Nanobody mutations against an archaeal Roadblock/LAMTOR2 domain-containing protein

Target sequence: MEATCMPRKKKTVQNLAAVTEPLTVETSTNDLRARLDEIKAYDSVIGYILRNSTSAAIDLKDPTKIIDYAILSSSALDASQKMSELFNLGDVKDIIVEGKDVKVLSLTVDENKISVFMEKNADCGKILKKLRVA

Starting nanobody binder, numbered sequentially along its chain: QVQLVESGGGLVQAGDSLRLSCAASGRTGLILQMGWFRQAPGKERERVASITTFGGGIDYADSVKGRFTISRDNAKRTLYLQMNTLKPEDTAVYYCAARDFDLNDYWGQGTQVTVSS

A model of the two together, with the target as the first chain:
Amino acid sequence: MEATCMPRKKKTVQNLAAVTEPLTVETSTNDLRARLDEIKAYDSVIGYILRNSTSAAIDLKDPTKIIDYAILSSSALDASQKMSELFNLGDVKDIIVEGKDVKVLSLTVDENKISVFMEKNADCGKILKKLRVA
Amino acid sequence: QVQLVESGGGLVQAGDSLRLSCAASGRTGLILQMGWFRQAPGKERERVASITTFGGGIDYADSVKGRFTISRDNAKRTLYLQMNTLKPEDTAVYYCAARDFDLNDYWGQGTQVTVSS
Repeated sequence: MEATCMPRKKKTVQNLAAVTEPLTVETSTNDLRARLDEIKAYDSVIGYILRNSTSAAIDLKDPTKIIDYAILSSSALDASQKMSELFNLGDVKDIIVEGKDVKVLSLTVDENKISVFMEKNADCGKILKKLRVA
Repeated sequence: QVQLVESGGGLVQAGDSLRLSCAASGRTGLILQMGWFRQAPGKERERVASITTFGGGIDYADSVKGRFTISRDNAKRTLYLQMNTLKPEDTAVYYCAARDFDLNDYWGQGTQVTVSS
């Protein structure tokens, strides 16, 4: 049922995009937010944090947890950056932290830092695919 | 970065009210949480009230609950502390603080509040 091949974008340009257009050339914060709002509708997704150098958007099913999840998001992204520097890993694609009840998937797309919070059994691959497709 | 400037402190009598203001400038769109802290002479700095952005809630220290009200004007990037029914034990330097999404903390220089009996 997932649109496995889609283009995604519902404004997906199929004729031109199917030829040579990169599906993820540059993603604006609004485009990423729209995709994250679709992802939040998945059964096992708790919410997300999206931020860049000037602004942030947060949408969590339980807003009383915003501080806890912001700390988790920032800590995961910071750990990823530090491991990349210490071990010369280059650009880290994503980091997944799985706790007892909650899993966070964090990544950077262009200059946007994204964290998606989900139940442990959620499919991170499905979420990553949605975020990487324009 | 974020810069914070407090105002509104002064000398008042017990039972009076004061309103503190904190103007924020710089990268204020990335502020996750703001709050007021106070430090009396010889004591550790303590949290008075905090407000989390995006509907994350407000929290008060027990000693000021019901008397103080924190609020934020997002358009003006200003944090307020309305202090009612002031007591001599509220005498302190009051600091505005902010935390951004990278967990950096920013502090104002503080404003003196003195409550005489």

Every complex described here was modelled by computer, and every binding outcome was a prediction rather than a measurement.

1. With tryptophan in place of Thr53 in the binder's CDR2, the modelled interaction stayed about the same. Threonine had only grazed target Ile66, and tryptophan did little more, brushing Ile66 and Glu21. The binder shifted and made contacts elsewhere with target Met6 and Glu21, to no net benefit. The starting design remained the baseline.

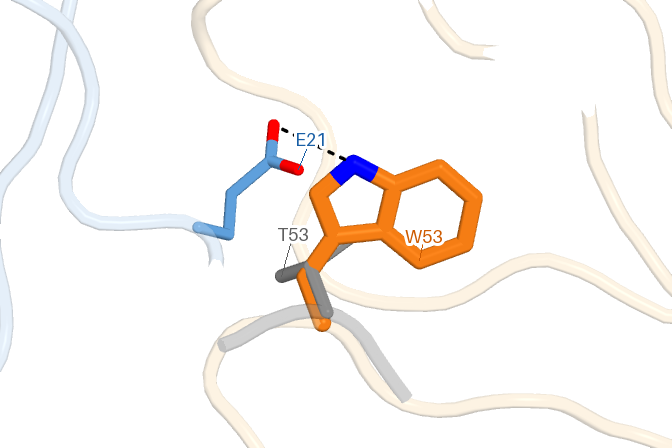
Tryptophan (orange) in place of binder Thr53 (gray, overlaid on the new pose), with target Glu21 (blue). Each close-up shows one of several predicted models, with close polar atoms joined by dashes; the text follows the consensus of the predictions, so the two can differ.

2. Valine in place of Thr52 in CDR2, together with isoleucine in place of Leu103 in CDR3, strengthened the modelled interaction. Valine lay against target Ile66 and Ile67 as threonine had, with a methyl instead of a hydroxyl, which may suit those nonpolar helix residues. Binder residue 103 kept target Ile71 but stopped packing against Ser74. Neither mutation could be credited alone, and both entered the baseline.

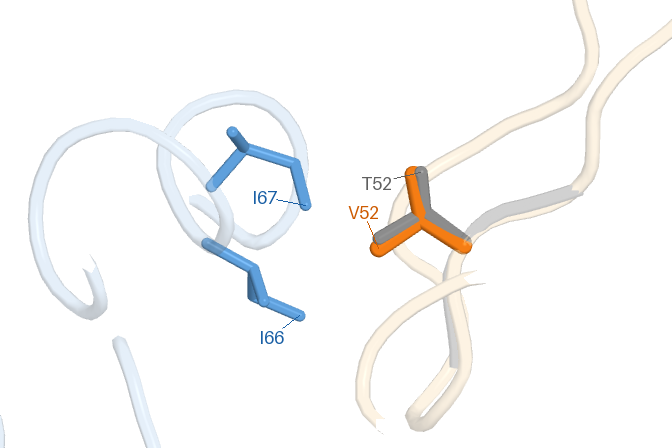
Valine in place of binder Thr52, with target Ile66 and Ile67.

3. The next variant had isoleucine in place of both Thr53 and Phe54 in CDR2, and its modelled interaction was weaker. Binder Ile53 found no steady partner, Ile54 kept target Ile58 but traded Ala56 for Leu23, and binder Val52 lost target Ile66. Either branched side chain might have unsettled the loop. Neither was kept.

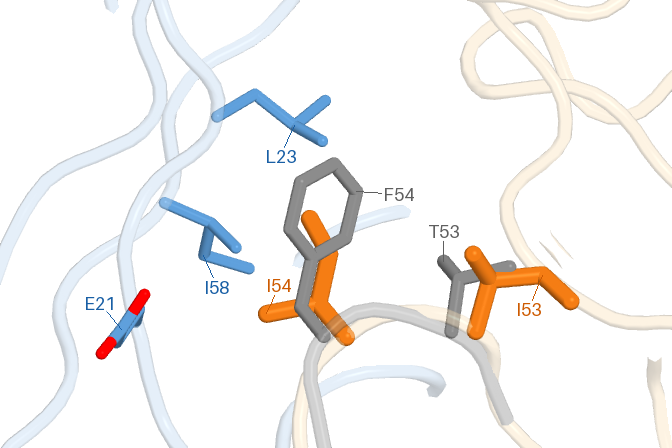
Isoleucines in place of binder Thr53 and Phe54, with target Glu21, Leu23 and Ile58.

4. Phenylalanine in place of Leu32 in CDR1 left the modelled interaction essentially unchanged. The ring retained leucine's contacts with target Ile67 and Ala70 and also reached Ile66. This helix surface apparently accepted extra bulk without rewarding it, and leucine stayed.

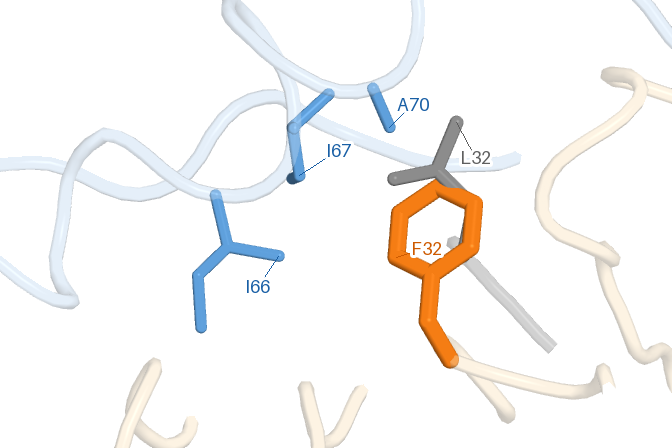
Phenylalanine in place of binder Leu32, with target Ile66, Ile67 and Ala70.

5. With asparagine in place of Asp102 in CDR3, the modelled interaction got weaker. A salt bridge to Arg51, on a target strand, became a hydrogen bond. Because the two side chains are nearly the same size, the missing negative charge was the likely cause. Aspartate was retained.

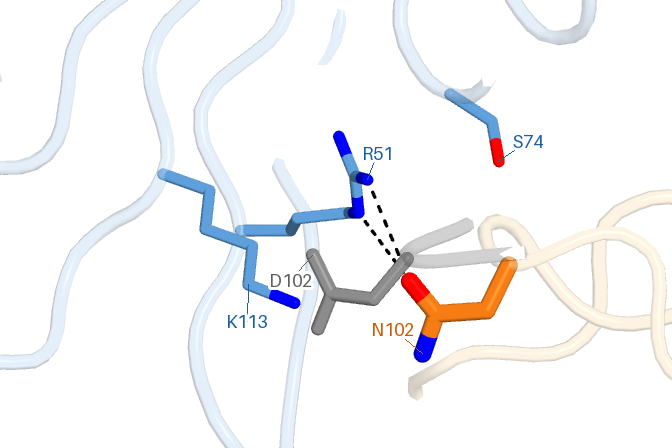
Asparagine in place of binder Asp102, with target Arg51, Ser74 and Lys113.

6. Glutamate in place of Gly56 in CDR2 weakened the modelled interaction and was discarded. Glycine had skimmed target Pro63, Thr64 and Ile66, whereas glutamate made no lasting contact. The loop may have needed glycine's small size or backbone freedom.

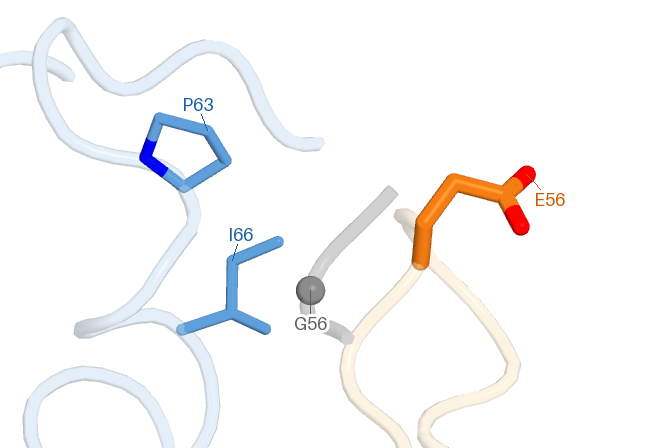
Glutamate in place of binder Gly56, with target Pro63 and Ile66.

7. Proline in place of Ile103 in CDR3 made little difference to the modelled interaction. Packing against target Ile71 disappeared, while the backbone of binder Phe101 gained a hydrogen bond to target Ser74, perhaps in compensation. The baseline kept isoleucine.

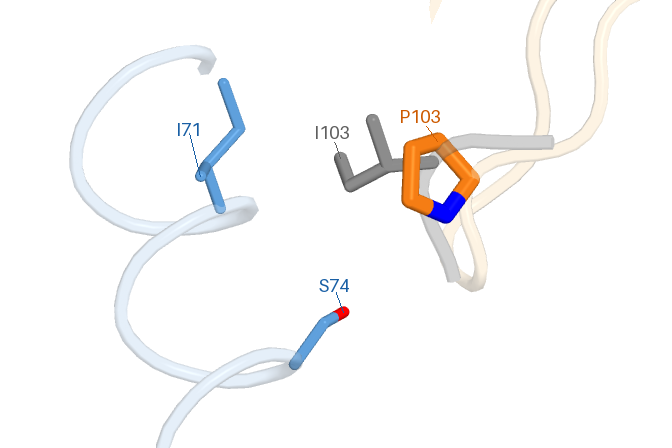
Proline in place of binder Ile103, with target Ile71 and Ser74.

8. A variant with phenylalanine in place of Asp102 had a weaker modelled interaction and was dropped. The salt bridge to target Arg51 gave way to a glancing contact, although binder Phe101 gained a backbone hydrogen bond to target Ser74. Two very different neutral replacements now suggested that the charge mattered.

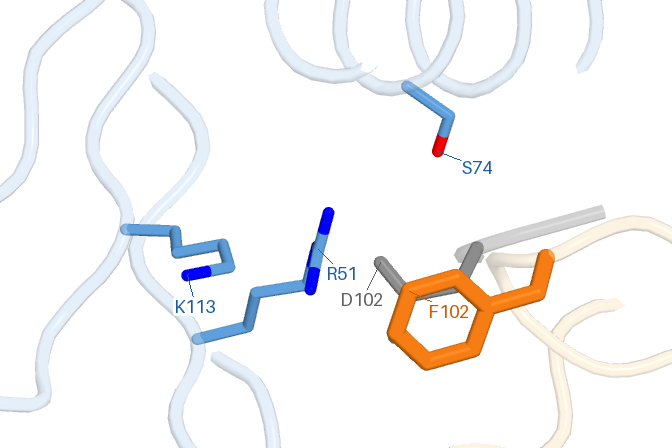
Phenylalanine in place of binder Asp102, with target Arg51, Ser74 and Lys113.

9. With glutamine in place of Arg27 in CDR1, the modelled interaction held about level. Both residues hydrogen-bonded to the backbone of Ser53 in a target loop, so a neutral donor seemed to serve as well as a charged one. Arginine stayed.

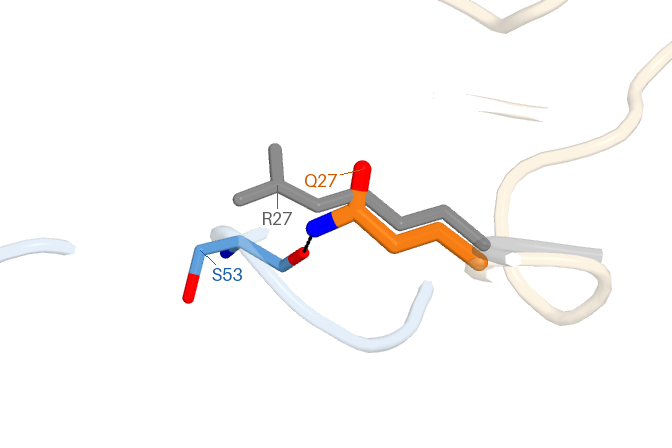
Glutamine in place of binder Arg27, with target Ser53.

10. Glutamine in place of Phe54 in CDR2 made the modelled interaction stronger and joined the baseline. Phenylalanine had rested against target Ala56 and Ile58; in the shifted pose, glutamine retained only Ile58. A polar amide might suit the exposed backbone of a strand, but the contacts did not explain the gain.

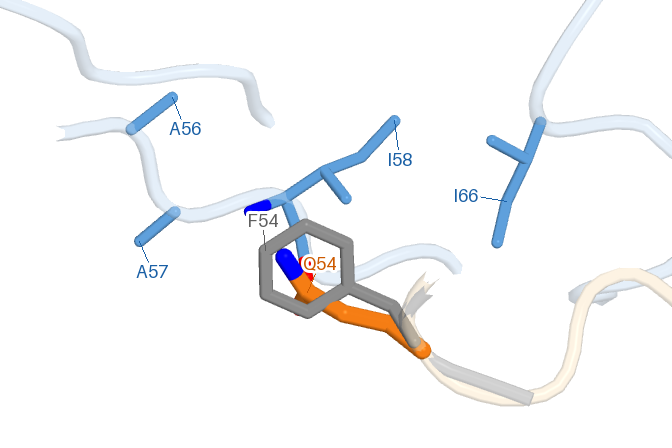
Glutamine in place of binder Phe54, with target Ala56, Ala57, Ile58 and Ile66.

11. Threonine in place of the binder's Ile58 in CDR2, paired with leucine in place of Ile103, left the modelled interaction much as it was. Binder residue 58 had no steady contact in either form. Leucine kept target Ile71 and regained Ser74, whose hydrogen bond to the binder backbone moved from Asp102 to Phe101. This hinted, without proving it, that valine had mattered more in variant 2. Neither mutation was adopted.

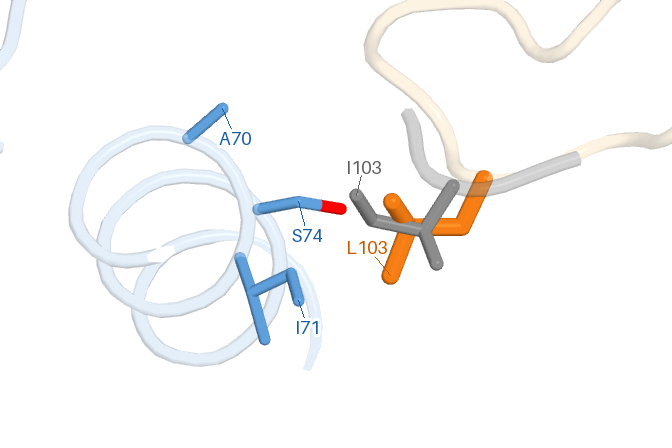
Leucine in place of binder Ile103, with target Ala70, Ile71 and Ser74.

12. With tryptophan in place of Leu30 in CDR1, the modelled interaction got stronger. Leucine had lain along target Ser53, Thr54, Ser55 and Ala56. Tryptophan left the first two and reached target Arg51, which also gained a hydrogen bond to the backbone of binder Phe101. An indole ring can pack favorably against arginine, a plausible source of the gain. This variant became the baseline.

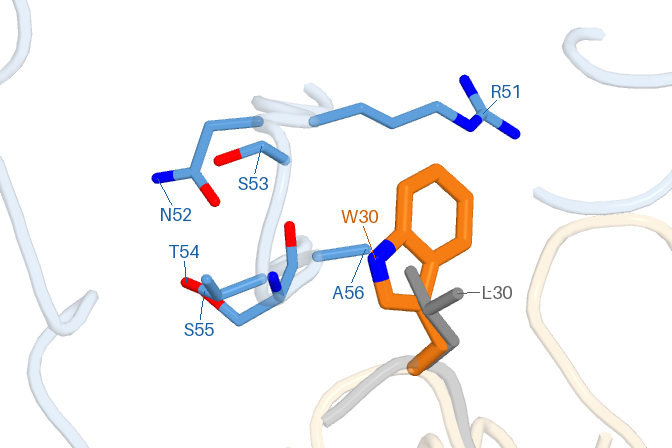
Tryptophan in place of binder Leu30, with target residues Arg51 through Ala56.

13. Glutamate in place of Gln33 in CDR1 and serine in place of Asp59 in CDR2 produced no clear change in the modelled interaction. Binder residue 33 still leaned on target Ile67, and residue 59 still lacked a steady partner. Binder Gln54 gained a hydrogen bond to the backbone of target Ile58, but the pair was not carried forward.

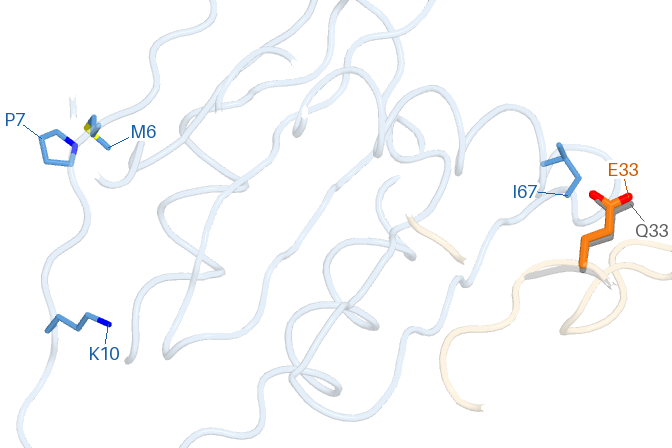
Glutamate in place of binder Gln33, with target Met6, Pro7, Lys10 and Ile67.

14. Tyrosine in place of Gly55 in CDR2 made the modelled interaction far weaker. Glycine had lightly touched target Val19 and Pro63, whereas tyrosine pressed against Pro63 and Ile66. Binder Gln54 gained hydrogen bonds to the backbone of target Ala56 and Ile58 but lost its packing against the latter. The ring may have pushed the loop out of position, and glycine was kept.

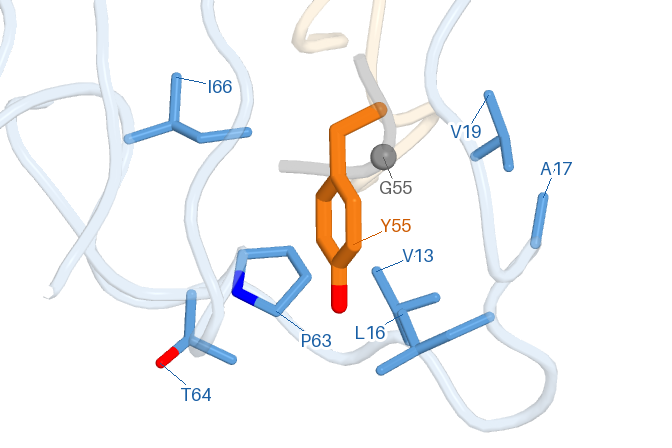
Tyrosine in place of binder Gly55, with target residues including Val19, Pro63 and Ile66.

15. Glutamate in place of Gln33, this time alone, left the modelled interaction about even. Contact with target Ile67 persisted, and binder Gln54 again bonded to the backbone of target Ile58. The charge appeared to be tolerated without being useful, so the baseline stood.

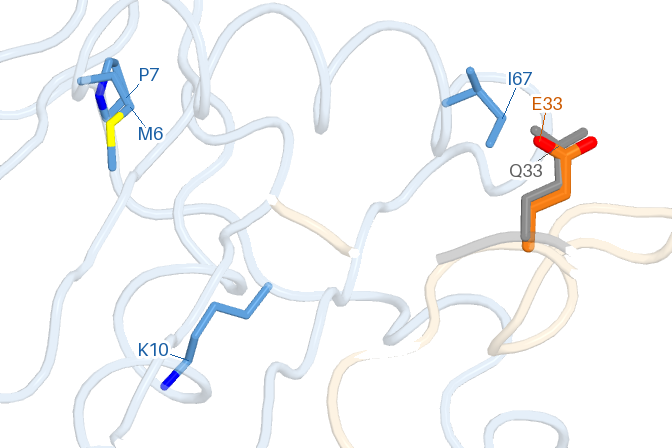
Glutamate in place of binder Gln33, shown with target Met6, Pro7, Lys10 and Ile67.

16. With isoleucine in place of Gly55, the modelled interaction got much weaker. Isoleucine settled against target Ile66, while binder Val52 lost that contact and binder Phe101 lost target Ile49. Binder Gln54 exchanged its packing against target Ile58 for a bond to that residue's backbone and a contact with Ala57. As with tyrosine, added bulk seemed to disturb the surrounding fit, and the mutation was dropped.

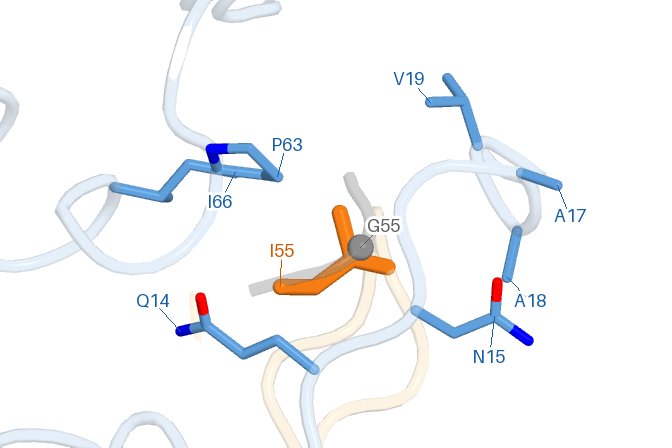
Isoleucine in place of binder Gly55, with target residues including Val19, Pro63 and Ile66.

The best design was variant 12, with tryptophan in place of Leu30, valine in place of Thr52, glutamine in place of Phe54 and isoleucine in place of Leu103. Its modelled interaction was far stronger than that of the starting design, and its interface was predicted with moderate confidence.

Final sequence: QVQLVESGGGLVQAGDSLRLSCAASGRTGWILQMGWFRQAPGKERERVASIVTQGGGIDYADSVKGRFTISRDNAKRTLYLQMNTLKPEDTAVYYCAARDFDINDYWGQGTQVTVSS

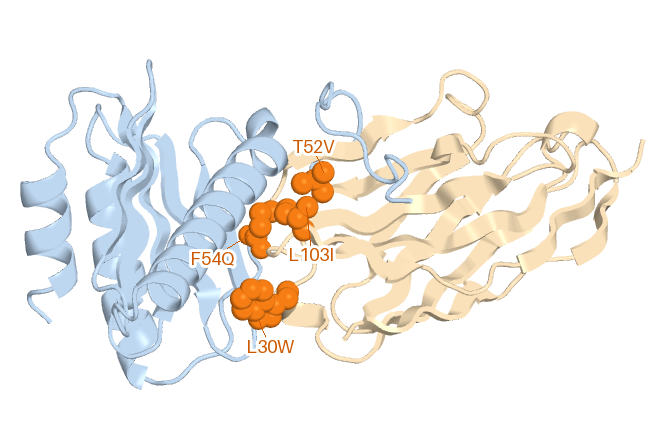
The final complex, with the target in pale blue, the binder in pale orange and the mutated side chains as orange spheres.

Along the target's strands, the predictions favored tryptophan at binder position 30 beside target Arg51, and glutamine over phenylalanine at 54 beside target Ile58. Binder Phe101, never varied, covered target Ile49, Ala56, Ala57 and Ile58. Aspartate was preferred at binder position 102, although it was tested only in an earlier baseline, and its contact in the final model was a backbone hydrogen bond to target Ser74 rather than the salt bridge.

Against the target helix bearing Ile66, Ile67, Ala70 and Ile71, the favored design placed nonpolar side chains at binder positions 32, 52 and 103, with some latitude at 32 and 103. The predictions argued against neutralizing binder Asp102, against glutamate in place of Gly56 and, most strongly, against a bulky side chain in place of Gly55.